The binder covers a patch of β-sheet and the loops around it on an NlpE C-terminal OB domain-containing protein from Lysobacter. The strands present hydrophobic side chains mixed with polar ones, and at one side the surface continues onto the end of a helix and the loop that follows it. Structures and effects on binding alike are computed rather than measured, each verdict reflecting how favorable the predicted interface looks.

Target sequence: MNAARPLLLVAGLAATTTACATTPPAPTTTVRGQYVYMDGSHVLRPCGNATALWVVGDEDALEPLRTRSTAKSMAVGLPNQGVYAEVSGVLEPSDAVGYPQKLRATAADRLSDTLPETCAAG

Starting minibinder, 67 residues: NDSDDEELAVERRPQYTFVHLRLADGTELEHFEQNVNGDADAAERKGLRLIREYMARVQARRREAAQ

Backbone model:
Amino acid sequence: MNAARPLLLVAGLAATTTACATTPPAPTTTVRGQYVYMDGSHVLRPCGNATALWVVGDEDALEPLRTRSTAKSMAVGLPNQGVYAEVSGVLEPSDAVGYPQKLRATAADRLSDTLPETCAAG
Amino acid sequence: NDSDDEELAVERRPQYTFVHLRLADGTELEHFEQNVNGDADAAERKGLRLIREYMARVQARRREAAQ
């Protein structure tokens, strides 16, 4: 009759893994294309004539794009002029009519008033 | 100068209509117009009007420079 060992002190150290089970961040991509600011909208037309992207994102990314497109439009004297940019961000499904994807922009680089031949070539 | 080779093309997409203009000197311009409420006809009319007004300004400046 040796029921005298209540070894309930086996509080197992259950916290061996501090797994932060967070969703992995979505991959960032860079899209080369022609950005246009038109009627309050941000649109990116990828090189190679791919389907245009609806662009959203932080003002830090969007402001340089909008400013460059607007400046070109004023200089040319014709609205809604496009500028070349390499826009980095996350591709997501879009609710914008006619745009199956959107790019949530985090950065924009290599802004230019002219498209490189590697972008305009068919 | 009736022999100037300017070219005007219109392309309609679901999202926007764009007008491509190539001037006789080889300058190329693209004008994008949003299809508000999917109305590509209105976008095309507006885009063509803006292009015609632009070309009229270019021609007026050329006439002034030639005097």
């Amino acid at each position: 009759m040796n029921a005298a060992r209540p070894l309930l002190l086996v509080a197992g150290l259950a916290a061996t893994t501090t797994a932060c089970a967070t969703t992995p961040p979505a991959p960032t991509t860079t899209v080369r294309g022609q950005y246009v600011y038109m009627d309050g909208s941000h649109v990116l037309r990828p090189c190679g004539n791919a389907t245009a992207l609806w662009v959203v994102g932080d003002e830090d990314a969007l402001e340089p794009l909008r400013t460059r497109s607007t400046a070109k439009s004023m200089a040319v004297g014709l609205p809604n002029q496009g500028v070349y940019a390499e826009v980095s961000g996350v591709l997501e499904p879009s609710d914008a009519v006619g745009y199956p994807q959107k790019l949530r922009a985090t950065a924009a680089d290599r802004l230019s008033d002219t498209l490189p031949e590697t972008c305009a070539a068919g | 100068n009736d022999s100037d080779d300017e070219e005007l093309a219109v392309e309609r997409r679901p999202q926007y209509t764009f007008v491509h203009l190539r001037l006789a000197d080889g300058t190329e311009l693209e004008h994008f117009e949003q299809n508000v409420n999917g109305d590509a006809d209105a976008a095309e009319r507006k885009g063509l009007r803006l292009i015609r007004e632009y070309m009229a300004r270019v021609q007026a400046r050329r006439r002034e420079a030639a005097q």

The binder's third strand, including L29 to Q34, runs along target P79 to Q81 and across the sheet. Its second strand faces target R45 and A52, and its helix lies over target V76 to P79. Both chains have a glutamine at position 34. Each candidate is made from, and compared with, the best design so far, called the parent sequence, and all mutations are in the binder.

The first candidate combines E to D at position 30, H to W at position 31 and L to Y at position 50, and it is predicted to be a looser binder than the parent sequence. In the parent, binder E30 hydrogen-bonds to target Q34 and pairs with target R45, while binder H31 and L50 both rest against target P79. The variant cannot be placed reliably on the target, so the loss cannot be traced to any one mutation.

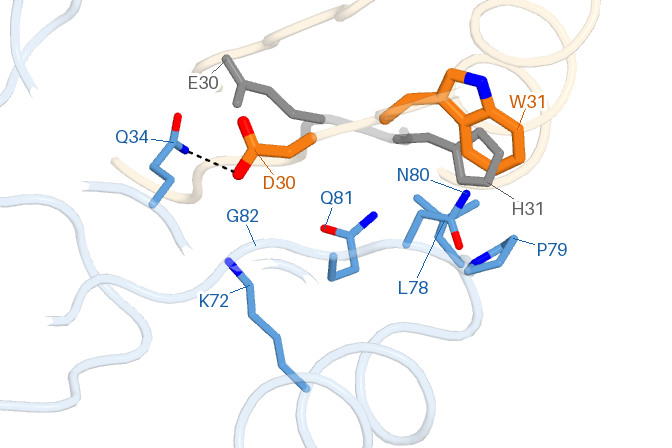
E to D at position 30 and H to W at position 31, with old side chains in gray, new ones in orange and target residues, including Q34, P79 and N80, in blue. These views use one predicted model apiece and draw its polar contacts as dashes; only those that persist from model to model count as bonds in the text.

With Q to M at position 15, Y to E at position 16 and I to E at position 51 present, the binder's hold is expected to loosen. The original side chains touch target G98 and Y99, A52, and L78, respectively. No dependable bound structure emerges, though putting carboxylates where the binder meets a nonpolar alanine and leucine is a plausible cost.

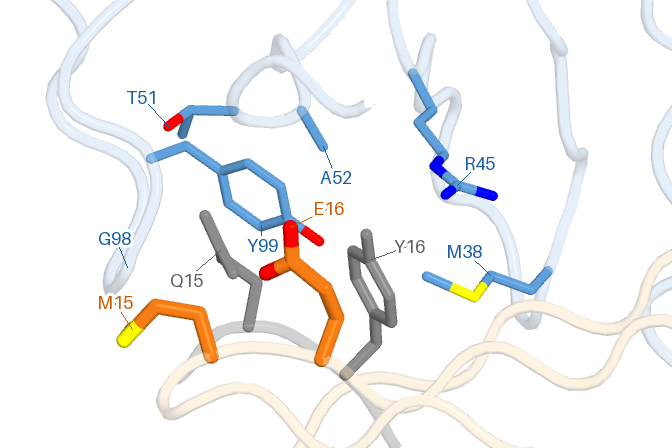
Q to M at position 15 and Y to E at position 16, near target A52, G98 and Y99.

If H to E at position 31, F to D at position 32 and E to A at position 33 are made, the binder is predicted to bind far worse. Binder F32 normally lies across target Q34, V36, M38 and R45, in the middle of the interface. The new arrangement is uncertain, but a short, charged aspartate is probably a poor substitute for a ring covering valine and methionine.

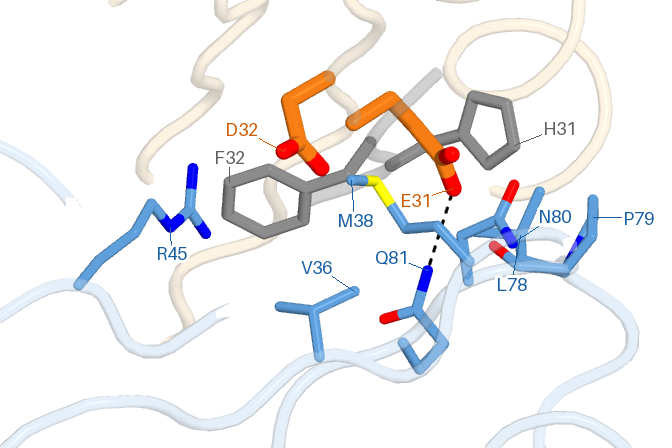
F to D at position 32 and H to E at position 31, near target V36, M38, P79 and N80.

Assuming the binder acquires E to K at position 30, the modelled complex is about as stable as before, and the mutation is not kept. The hydrogen bond to target Q34 and the salt bridge to target R45 disappear, leaving like charges close together, while the backbone hydrogen bond to target Q81 survives. Tolerance of a full charge reversal suggests that the salt bridge adds little here.

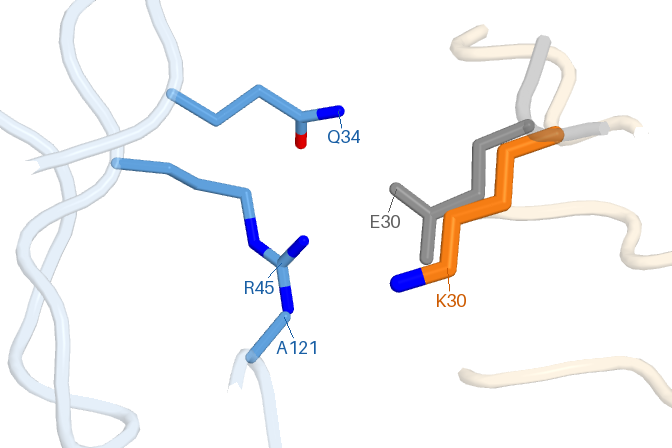
E to K at position 30, with target Q34, R45 and A121.

For the candidate with Y to R at position 16, F to M at position 18 and H to D at position 31, predicted affinity declines sharply. The rings being replaced contact target A52, R45, and P79 and N80, respectively. An arginine close to target R45 could be repelled, but without a trustworthy placement of the variant this remains a guess.

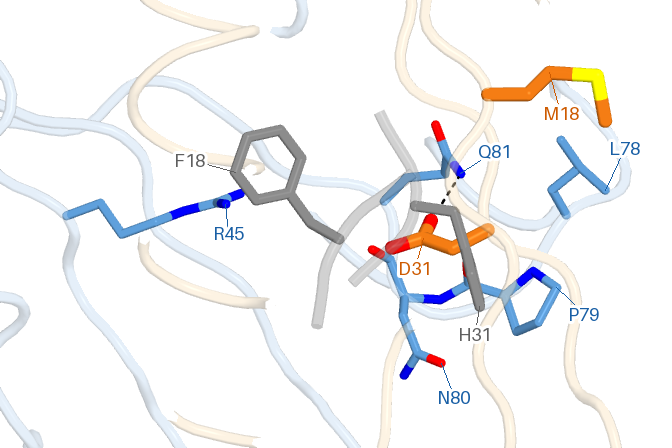
H to D at position 31 and F to M at position 18, near target R45, P79 and N80.

Next comes H to Y at position 31, and the result is computed to be about as tight a binder as the parent sequence, which stays in place. Tyrosine still covers target P79 and N80 but lacks histidine's hydrogen bond to the P79 backbone. Binder F32 gains a main-chain hydrogen bond with target N80, and binder Q34 loses its bond to target S41, so gains and losses may roughly cancel.

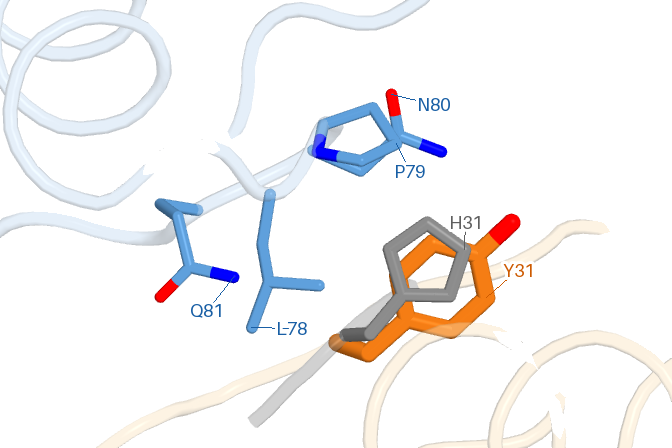
H to Y at position 31, beside target L78 to Q81.

With K to N at position 46 in place, the binder's predicted hold stays about the same. Neither side chain makes a lasting contact with the target from this helix position in the current design, which fits the neutral result. The parent sequence keeps its lysine.

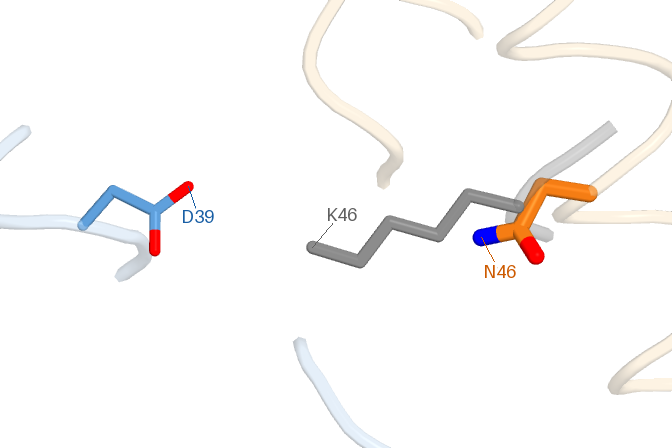
K to N at position 46, with target D39.

If F to I at position 18 is made, the binder is predicted to bind far better, and this candidate becomes the parent sequence. On the binder's second strand, phenylalanine presses against target R45, whereas isoleucine only grazes it. Neighboring binder Y16 now lies against that arginine and hydrogen-bonds to it, although binder R13 also ends up near its positive charge. The smaller, β-branched side chain suits a strand and may let the surfaces settle together more easily.

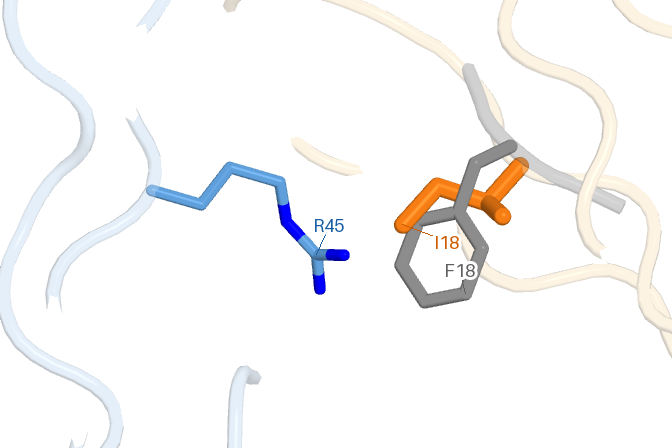
F to I at position 18, with target R45.

Once the binder acquires Y to L at position 16, the complex is expected to be more stable, and the mutation is carried forward. Tyrosine touches target M38, R45 and A52 and hydrogen-bonds to R45, whereas leucine sits against target V43 and A52. Binder E11 gains a salt bridge to target R45, and binder Q15 gains contact with target A52, including a hydrogen bond to its backbone. An aliphatic side chain seems to suit this small nonpolar patch while leaving the arginine free for a charged partner.

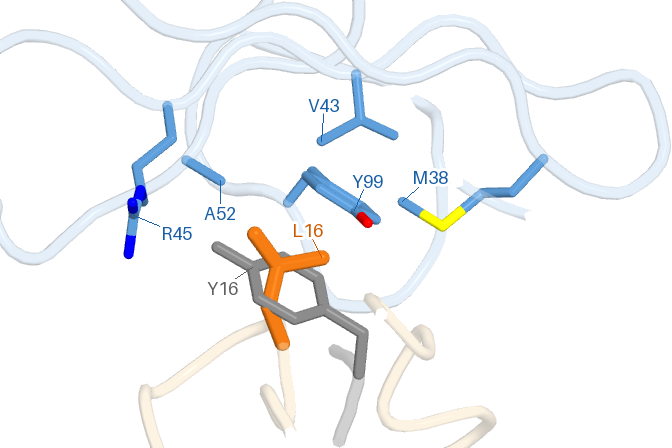
Y to L at position 16, among target M38, V43, R45 and A52.

For the variant with L to M at position 29, Q to Y at position 34 and K to L at position 46, computed affinity falls steeply. Binder residue 29 shifts from target V76 to L78. The tyrosine reaches target M38 and V43 but forfeits glutamine's hydrogen bonds to target S41 and Y99. Binder K46 pairs with target D39 in this parent, and that salt bridge goes, as does the one from binder E11 to target R45. The combined loss of polar contacts is a likely cause.

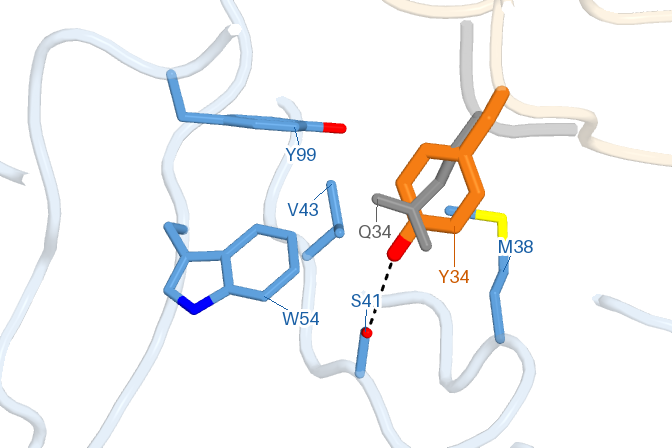
Q to Y at position 34, among target M38, S41, V43 and Y99.

Here Q to V at position 15, Y to L at position 54 and R to Y at position 57 are evaluated together, giving a much looser predicted binder than the parent sequence. Valine touches target G98 and Y99 but cannot reproduce glutamine's hydrogen bonds to the backbone of target A52 and G98. On the helix, leucine reaches only L78 of the target's V76 to L78 stretch, and binder residue 57 loses its bond to the backbone of target G77. Both ends of the interface appear to suffer.

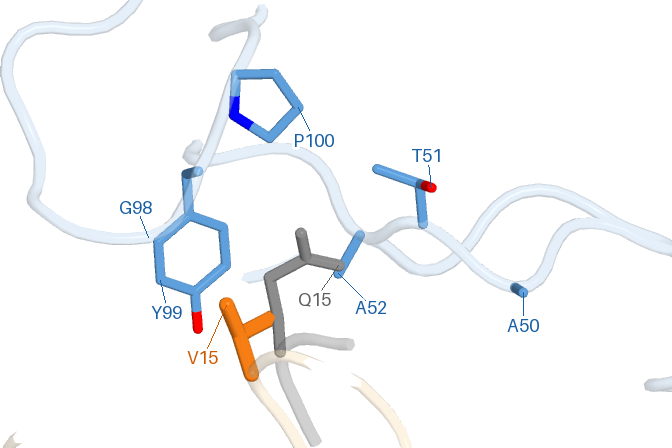
Q to V at position 15, near target A52, G98 and Y99.

With L to K at position 50 present, the binder's hold is expected to remain much the same, and the parent sequence is unchanged. Leucine and lysine each only brush target L78 and P79, so this helix position is probably peripheral enough to accept a charge.

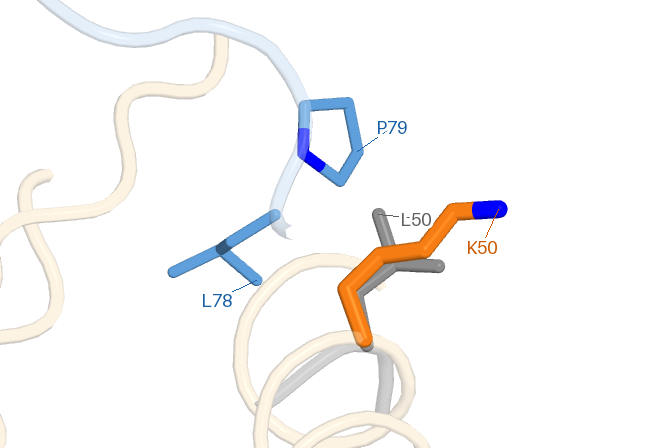
L to K at position 50, beside target L78 and P79.

If R to T at position 13, L to T at position 50 and I to V at position 51 are made, the binder is predicted to bind better, and all three pass into the parent sequence. Threonine at loop position 13 removes a positive charge from beside target R45. On the helix, binder T50 settles against target P79 and binder V51 eases away from target L78, which binder L29 now reaches. Relief of repulsion and a better-seated helix are both plausible, and this candidate does not separate them.

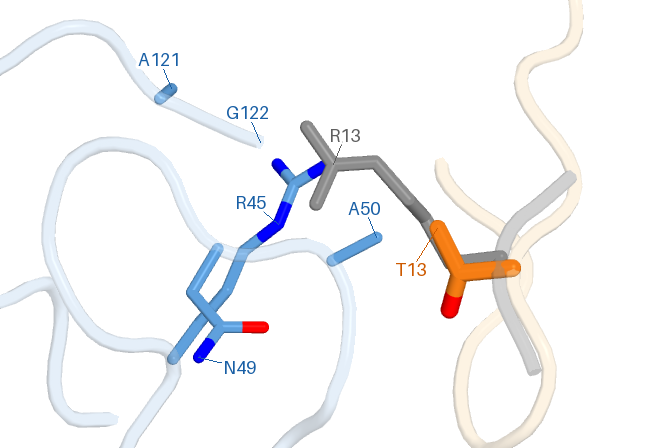
R to T at position 13, near target R45, N49 and A50.

Assuming the binder takes on E to I at position 30, F to N at position 32 and Y to V at position 54, the modelled complex is less stable. The strand keeps its backbone hydrogen bonds to target N80 and Q81, and asparagine even adds a bond to N80. However, positions 30 and 32 both lose target Q34, and position 32 also loses target M38. Valine retains only target L78, and binder R57 lets go of target G77. The extra hydrogen bond apparently cannot make up for the lost coverage.

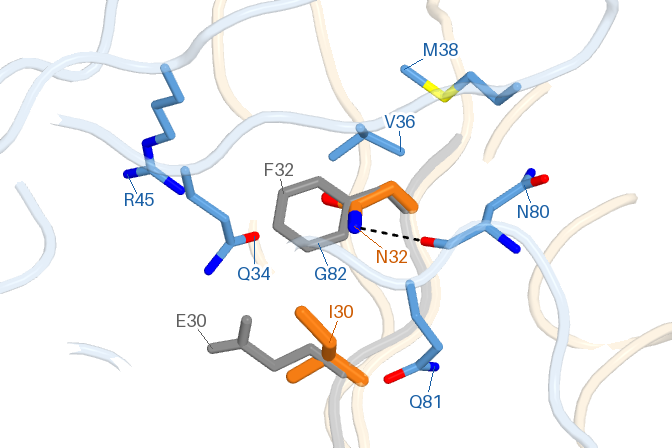
F to N at position 32 and E to I at position 30, near target Q34, V36, M38 and N80.

For the variant with E to T at position 33, predicted affinity holds steady, and the mutation is not adopted. Threonine removes a negative charge from near target D39 and makes only glancing contact with target M38. The salt bridge between binder K46 and target D39 is lost as well, which may offset the reduced repulsion.

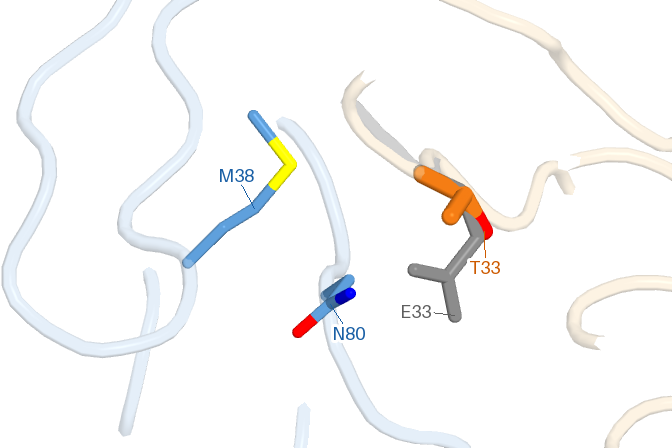
E to T at position 33, with target M38 and N80.

The mutation under evaluation is now Y to F at position 54, and the result is predicted to bind about as tightly as the parent sequence, which is retained. Phenylalanine spans target V76, G77 and L78 just as tyrosine does, giving up only the hydrogen bond to the V76 backbone. The ring therefore seems to be the useful part, and the hydroxyl dispensable.

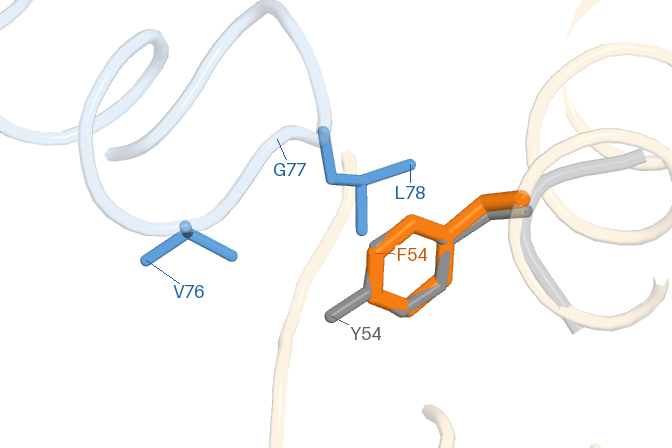
Y to F at position 54, against target V76, G77 and L78.

With Q to W at position 15, E to I at position 33 and Y to V at position 54 all present, the binder's hold is expected to loosen greatly. Tryptophan keeps the hydrogen bond to the backbone of target G98 and extends to target P100, but loses the bond to target A52. Isoleucine scarcely meets target M38, and valine again leaves target V76 and G77 uncovered. Binder L16 and F32 also shift toward target R45, leaving target A52 and M38, respectively, which suggests a disturbance reaching the center of the interface.

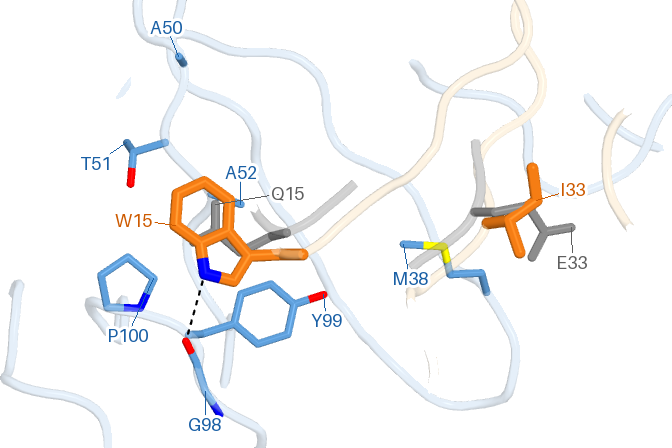
Q to W at position 15 and E to I at position 33, near target M38, A52, Y99 and P100.

If E to R at position 33, Q to F at position 34 and Y to M at position 54 are made, the binder is computed to bind worse. Arginine forms no salt bridge with target D39. Phenylalanine spreads over a broad area that includes target M38, V43 and W54, yet cannot hydrogen-bond to target S41 or Y99, and binder L16 loses target V43 and A52. Methionine touches only target L78. Added bulk at position 34 may crowd out a neighbor, though the missing ring at position 54 could matter as much.

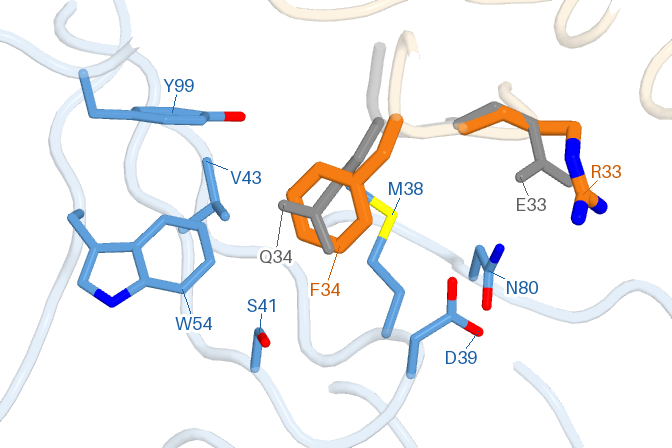
Q to F at position 34 and E to R at position 33, among target M38, D39, S41, W54 and Y99.

Assuming the binder acquires E to K at position 6, E to I at position 7 and Y to F at position 54, the complex is predicted to be more stable, and all three mutations are kept. Phenylalanine again covers target V76 to L78. Since it is neutral alone in this same parent, the gain presumably involves the first-strand mutations. Neither position has a persistent target contact before or after, so the contacts do not explain the improvement.

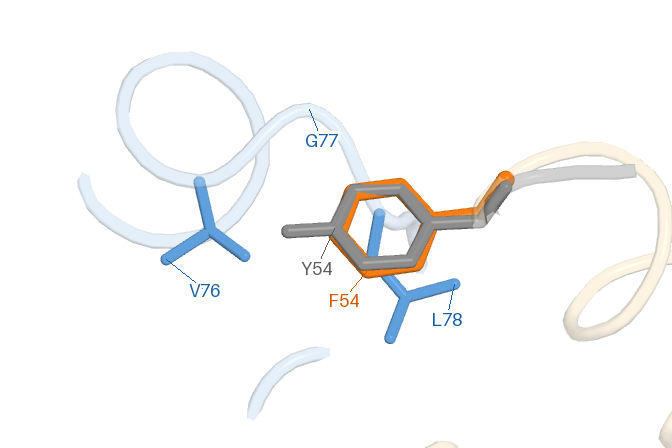
Y to F at position 54, with target V76, G77 and L78.

This last candidate is the best overall and is predicted to bind far better than the starting design. It differs from the start in having K6, I7, T13, L16, I18, T50, V51 and F54.

Final sequence: NDSDDKILAVERTPQLTIVHLRLADGTELEHFEQNVNGDADAAERKGLRTVREFMARVQARRREAAQ

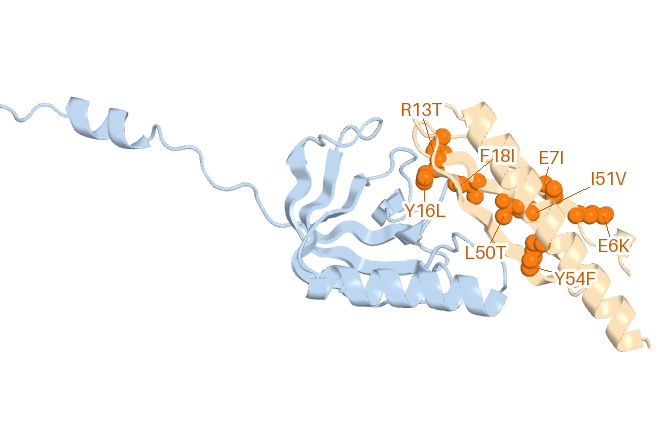
The whole final complex, with the target in pale blue, the binder in pale orange and the side chains that differ from the start as orange spheres.

For this target, the predictions favor a binder strand whose backbone hydrogen-bonds to target N80 and Q81, with phenylalanine at position 32 over target V36 and M38 and histidine or tyrosine at position 31 against target P79. On the adjacent strand they favor aliphatic side chains over the starting aromatics: isoleucine at position 18 beside target R45, and leucine at position 16 on target V43 and A52. These are the gains that single mutations establish, and they leave target R45 paired with binder E11.

The favored designs also keep glutamine at position 15, bonding to the backbone of target A52 and G98, and at position 34, bonding to target S41 and Y99. Their helix carries an aromatic ring at position 54 across target V76 to L78, with binder R57 reaching target G77. Binder positions 30, 33 and 50 appear more forgiving. The predictions argue against putting a small polar residue at position 32, removing the ring at position 54, or trading either glutamine for a hydrophobic or aromatic side chain, although each of these warnings rests on candidates with several mutations.